Designing a nanobody against a T9SS type A sorting domain-containing protein

The target is a T9SS type A sorting domain-containing protein from Bacteroidota.

Target sequence: MFAKTKTTTFIDNLTVEVDDIVPSPLHVVLLSEDGKICCKTQKLISTASTSFCIEGLSELPYGVYTLQCIQGDEMVECKAVKRV

Starting nanobody sequence: QVQLVESGGGSVQAGGSLRLSCAASGNISSVSVWGWFRQGPGKEREGVASIIRLLGIPYYTDSVKGRFTISQDNAKNTIYLQMNSLKPEDTAMYFCAGRRASGSFRLLGVDYDYWGRGTQVTVSS

Predicted complex (target, then binder):
């Protein structure tokens, strides 16, 4: 799994850990339970292991979210829970 | 459960075109990625094209890039494969497949969860 969330719950931000350096950009999408895009970002990963923070999530409703990470021809999905 | 039904296969001469359709029914919201695979005579099944359902981002195997186009119509729960400039090596049984969101996987790898029965494409020289 080339990317994952640091924790399974969040309030205001969600930290993503990335295990590989590849020449392809990392696409990150946060989806609500009904499949709406809540956040979409693109990062270039320049080190063998790194993390970054998705911020601005304080106004999202309480519930279950899906993080999609796409890099090159690979995709990973993780669940995360917005808590109060 | 998701059911996938392919159509649009047939016979065509080299240089011709065909358009495949795959209609999905059931719990389509569980499908993260869907696309087209093929298995030629004496060959293993291989990924041809896939599309990330919610983002609309397509991926193609090198041998079809520039000739094949995957698209989706979410109102009809259908994906298409427009195949242009067909070659005899494109002859295969073409399968529609869908993948649930679970862990990591390759977008053109054969580790998909739902499979159609296939539609035959035959390209004569």
């Amino acid at each position: 799994m080339f990317a994952k969330t640091k924790t399974t719950t969040f309030i205001d931000n969600l930290t993503v850990e990335v295990d590989d350096i590849v020449p392809s950009p990392l696409h990150v999408v946060l989806l609500s339970e009904d499949g709406k895009i809540c956040c979409k970002t693109q990062k270039l990963i320049s080190t063998a292991s790194t993390s970054f923070c998705i911020e601005g999530l304080s106004e999202l409703p309480y519930g279950v979210y899906t993080l999609q990470c796409i890099q090159g021809d690979e995709m990973v999905e993780c669940k995360a829970v917005k808590r109060v | 459960q998701v059911q996938l039904v392919e159509s649009g296969g047939g016979s065509v001469q080299a240089g011709g075109s065909l358009r495949l359709s795959c209609a999905a029914s059931g719990n389509i919201s569980s499908v993260s990625v869907w696309g087209w695979f093929r298995q030629g005579p004496g060959k293993e099944r291989e990924g041809v094209a896939s599309i990330i359902r919610l983002l609309g981002i397509p991926y193609y195997t090198d041998s079809v890039k520039g000739r094949f186009t995957i698209s989706q119509d979410n109102a009809k729960n259908t994906i298409y494969l427009q195949m242009n400039s067909l070659k005899p090596e494109d002859t295969a049984m073409y399968f529609c497949a869908g993948r649930r969101a679970s862990g990591s996987f390759r977008l053109l790898g054969v580790d998909y969860d739902y499979w159609g029965r296939g539609t035959q494409v035959t390209v004569s020289s």

Every structure and every effect on binding described here is computed, not measured.

Problem: How does the starting binder respond to three bulkier side chains, S32H in CDR1, I52F in CDR2 and G103W in CDR3?

Solution: The design ranks lower, so the start remains the parent sequence. Neither version can be placed reliably on the target, which leaves no contacts to explain the drop.

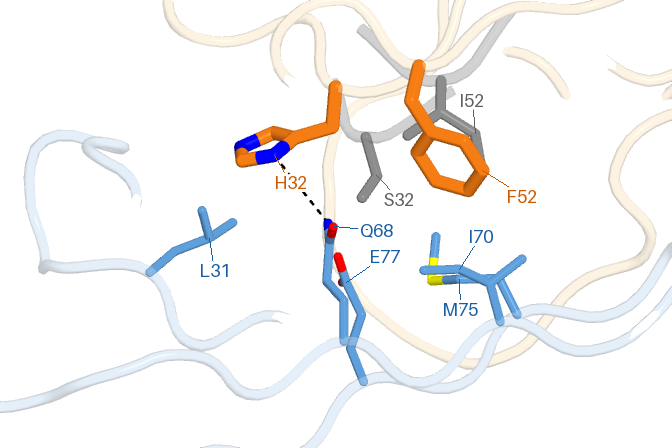
Binder swaps I52F and S32H near target L31, Q68, I70, M75 and E77, with old side chains gray, new ones orange and target residues blue. These views use one predicted model apiece and draw its polar contacts as dashes; the text goes by what most predictions agree on, which may be fewer bonds.

Problem: What if S32G alone removes the small polar side chain from that CDR1 position?

Solution: The swap is predicted to be harmful. The binding geometry stays uncertain, but losing the hydroxyl or loosening the loop may be the cost.

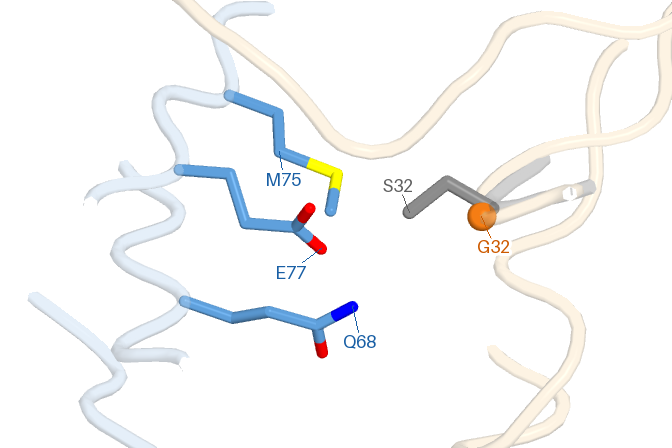
Binder swap S32G near target Q68, M75 and E77.

Problem: R106K exchanges one positive CDR3 side chain for another. Does that matter?

Solution: It is predicted to be harmless but brings no gain, and arginine stays. Unlike the parent sequence, this design settles into a defined position, with binder K106 lying against target D73 in a salt bridge.

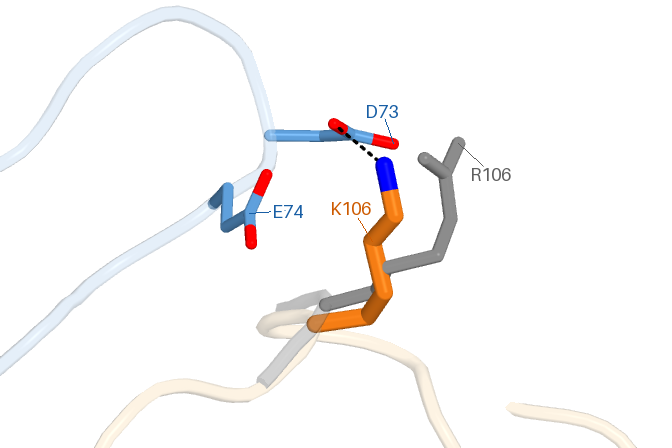
Binder swap R106K beside target D73 and E74.

Problem: What comes of combining I52V in CDR2 with A101V and F105R in CDR3?

Solution: Computed binding stays about level, and the swaps are not kept. With no dependable model of either complex, neutral swaps cannot be told from effects that cancel.

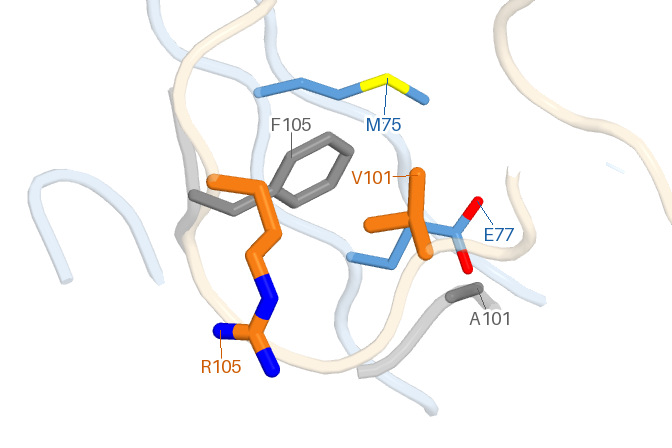
Binder swaps F105R and A101V near target M75 and E77.

Problem: How does R106Q fare, leaving this CDR3 position polar but uncharged?

Solution: It ranks lower. No trustworthy contacts emerge, but since lysine is tolerated and reaches target D73, the missing positive charge is a plausible cause.

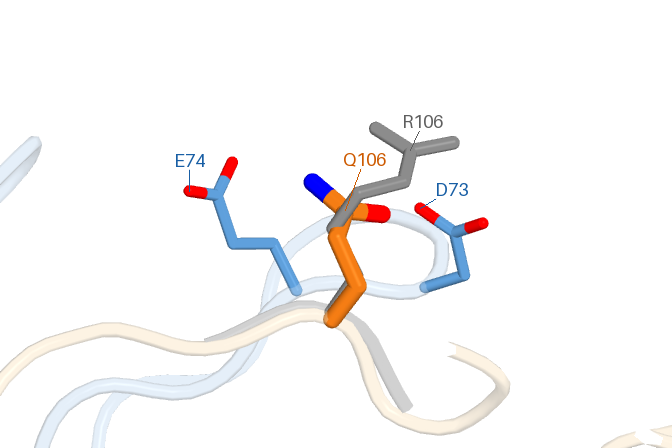
Binder swap R106Q near target D73 and E74.

Problem: What happens with Y59R in CDR2 plus G103P and R106M in CDR3?

Solution: Computed binding goes down, and the binder's placement remains unresolved. Proline restricts the backbone and methionine removes a charge, but no single swap can be blamed.

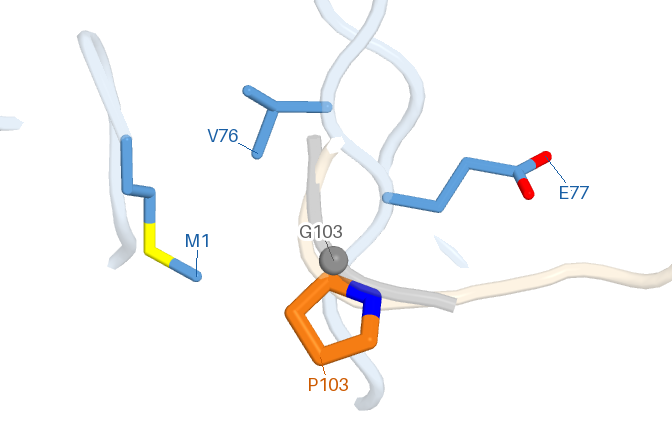
Binder swap G103P near target M1, V76 and E77.

Problem: A101V and G103N enlarge two small CDR3 residues. What follows?

Solution: The design ranks higher and becomes the parent sequence. Where there was no clear docking arrangement, binder V101 now rests on target E77 and binder N103 on target M1. The added surface may help seat the loop, though neither swap is tested alone.

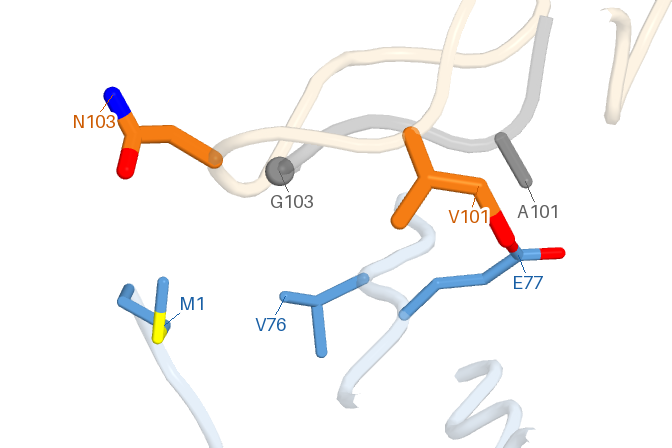
Binder swaps G103N and A101V beside target M1, V76 and E77.

Problem: Farther along CDR3, what does Y112K do by replacing an aromatic ring with a charged chain?

Solution: It is predicted to be severely damaging. Binder Y112 has no persistent contact with the target, yet with lysine the complex loses its defined arrangement. Direct contacts do not explain this; perhaps the tyrosine supports the shape of the loop.

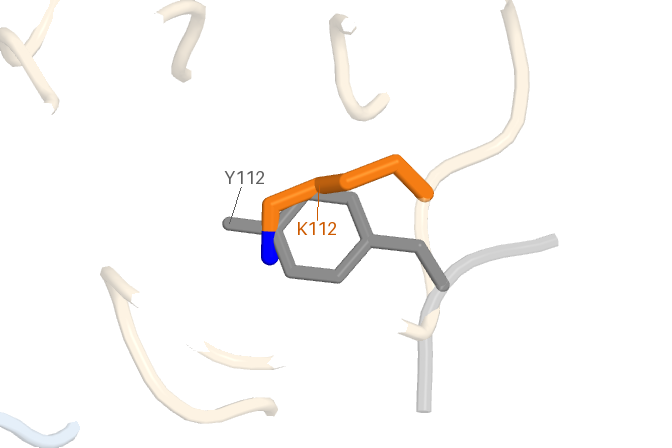
Binder swap Y112K, with no target residue near enough to be drawn.

Problem: How do the adjacent CDR3 swaps F105N, R106I and L107F affect the design?

Solution: Computed binding goes down sharply. In the parent sequence, binder F105 and L107 make backbone hydrogen bonds with target M75 and D73 respectively, and both lean on M75. Binder R106 forms a salt bridge with D73. The new design has no reliable placement. Isoleucine cannot keep that bridge, but the other swaps may also disturb the stretch.

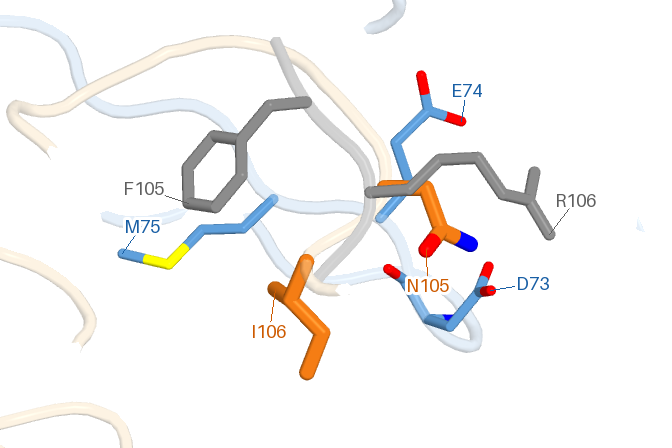
Binder swaps F105N and R106I, overlaid on the parent's pose, near target D73, E74 and M75.

Problem: What is the effect of reworking CDR2 with I52V, L54S and I57L?

Solution: The design ranks far higher, and all three swaps are carried forward. Binder V52 keeps isoleucine's hydrophobic contacts with target I70 and M75. Binder L54 touched target L31 and G35, whereas S54 keeps L31 and hydrogen bonds to target Q68. Binder L57 reaches target H27 and I70, where I57 had no lasting contact, while binder L55 lets go of target I37. The new polar bond and the differently branched leucine probably improve the fit, but their shares are unknown.

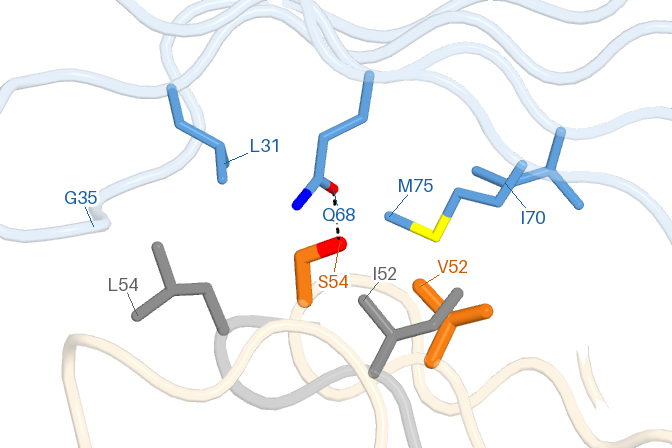
Binder swaps I52V and L54S among target L31, G35, Q68, I70 and M75.

Problem: Where do S32R in CDR1 and L107F in CDR3 leave the design?

Solution: It ranks lower than the parent sequence. Binder S32's hydrogen bond to target E77 becomes a salt bridge, and binder F107 keeps leucine's contacts while adding target I70 and E74. However, binder S54 loses target L31 and binder L57 loses I70, suggesting that the extra bulk nudges CDR2 out of place.

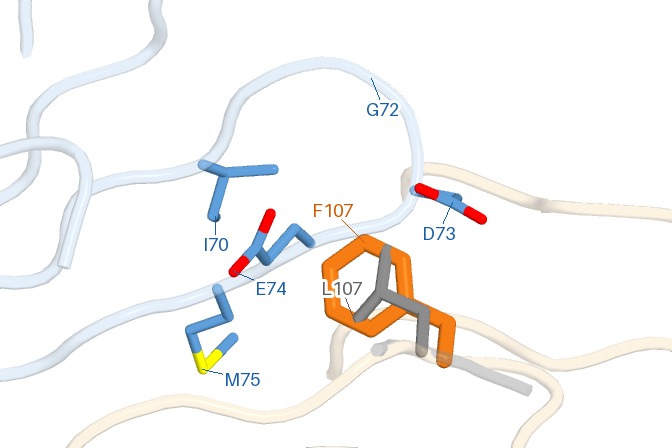
Binder swap L107F beside target I70, G72, D73, E74 and M75.

Problem: F105A trims a CDR3 aromatic side chain to a methyl group. What is the result?

Solution: The swap is predicted to be advantageous and joins the parent sequence. Binder A105 gives up the ring's packing against target M75 but retains the backbone hydrogen bond to it. The backbone seems to be what counts here, although the contacts do not show why less bulk helps.

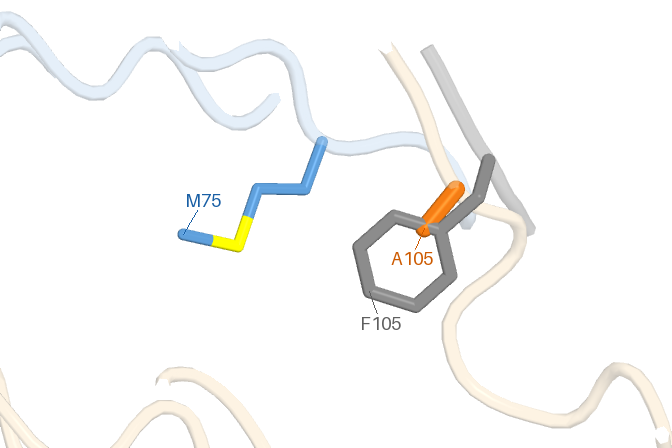
Binder swap F105A beside target M75.

Problem: What about Y59L in CDR2 together with S102H and R106N in CDR3?

Solution: The set is predicted to be tolerated, with no real gain, and is not adopted. Binder L59 keeps tyrosine's contact with target D73 but not G72, and binder H102 only grazes target E77, as serine did. Binder N106 replaces arginine's salt bridges to target D73 and E74 with hydrogen bonds, which may compensate for the lost charge. Target M75 meanwhile loses binder V52 and gains binder V101.

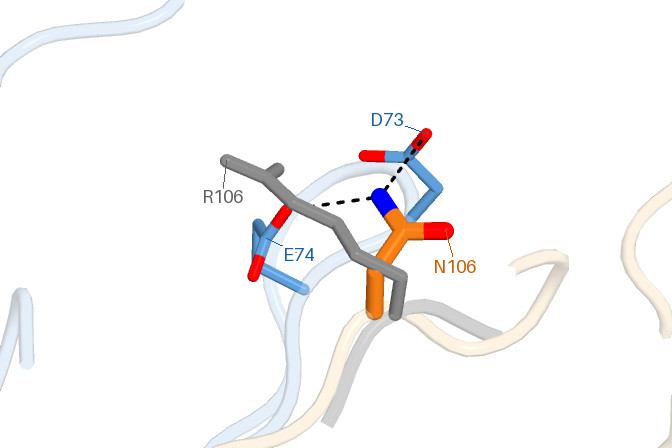
Binder swap R106N beside target D73 and E74.

Problem: How does CDR2 respond to S54Y and L55I?

Solution: The design ranks far lower. Binder I55 sits against target V29 just as leucine did, and binder V101 gains target M75. Binder Y54 touches target L31 and G35, like the earlier leucine, and lacks serine's hydrogen bond to target Q68. That loss is a likely cause, though the swaps are not separated.

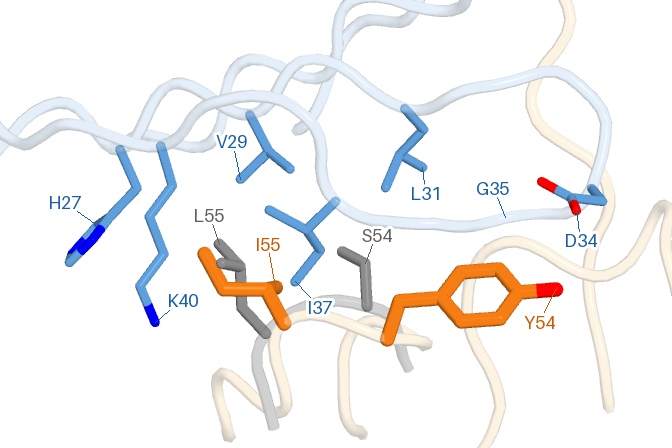
Binder swaps S54Y and L55I near target residues including V29, L31, G35 and I37.

Problem: What happens when S32R in CDR1 is paired with R53W in CDR2?

Solution: Computed binding is essentially unchanged, so the parent sequence stands. Binder R32 again trades a hydrogen bond for a salt bridge with target E77, and binder V101 picks up target M75. Binder position 53 has no stable target contact with either side chain. This hints that L107F was the trouble in the earlier S32R design, although the parent sequences differ.

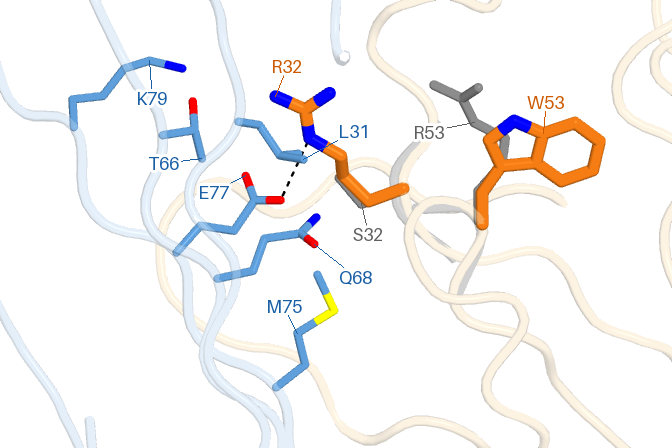
Binder swaps S32R and R53W near target L31, T66, Q68, M75, E77 and K79.

Problem: What do S54V in CDR2 and S104D and L107M in CDR3 do together?

Solution: They are predicted to be very harmful. Binder V54 touches target L31 and I37 but cannot form serine's hydrogen bond to target Q68. Binder M107 preserves leucine's contacts. Binder D104, like serine, only brushes target M75 and V76, and now M1 too, but it brings negative charge toward an acidic stretch. Elsewhere, binder L57 loses target I70 and binder N103 loses a backbone hydrogen bond with target E77. A new hydrogen bond from binder Y59 to the backbone of target G72, and extra packing by binder V101, apparently do not make up the difference.

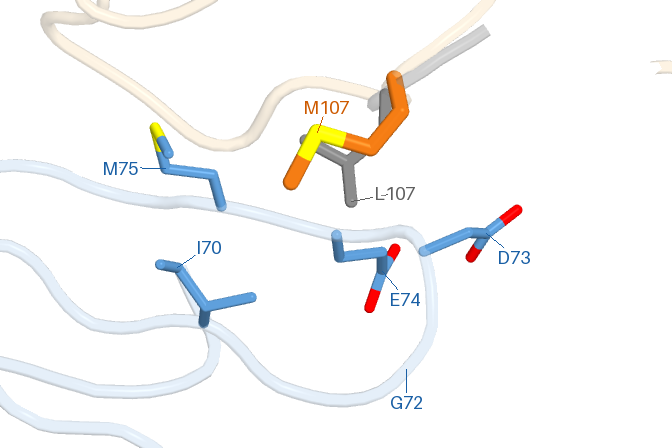
Binder swap L107M beside target I70, G72, D73, E74 and M75.

The best design overall carries I52V, L54S, I57L, A101V, G103N and F105A. It ranks far higher than the start, and its interface is modelled with confidence.

Its sequence: QVQLVESGGGSVQAGGSLRLSCAASGNISSVSVWGWFRQGPGKEREGVASIVRSLGLPYYTDSVKGRFTISQDNAKNTIYLQMNSLKPEDTAMYFCAGRRVSNSARLLGVDYDYWGRGTQVTVSS

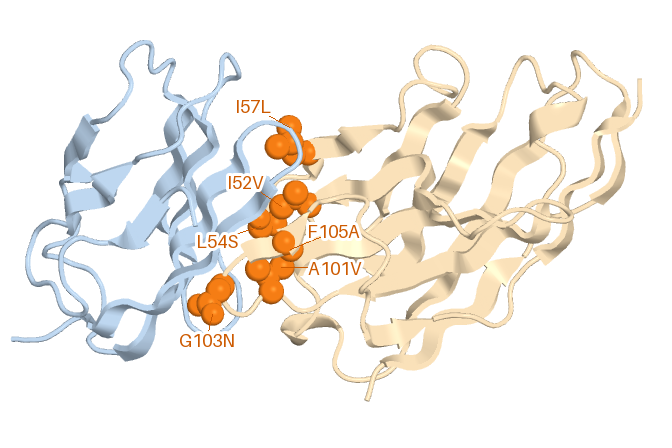
The whole final complex, with the target pale blue, the binder pale orange and side chains that differ from the start as orange spheres.

Against this target, the predictions favor a CDR3 that runs along target D73 to E77, with binder N103, A105 and L107 bonding backbone to backbone with E77, M75 and D73. Alanine is preferred to phenylalanine at binder position 105, and binder V101 and N103 add packing on target E77 and M1. Binder position 106 suits a partner for the acidic D73 and E74, such as arginine, while binder S32 offers E77 a hydrogen bond.

In CDR2, the predictions favor moderate hydrophobic side chains: binder V52 on target I70 and M75, L55 on target V29, and L57 on target H27 and I70, with binder Y59 covering target G72 and D73. Binder position 54 does best as a small serine that can hydrogen bond to target Q68.

They argue against glycine at binder position 32 and lysine in place of binder Y112. Less certainly, since these swaps come in groups, they also disfavor larger or nonpolar residues at 54 and phenylalanine at 107.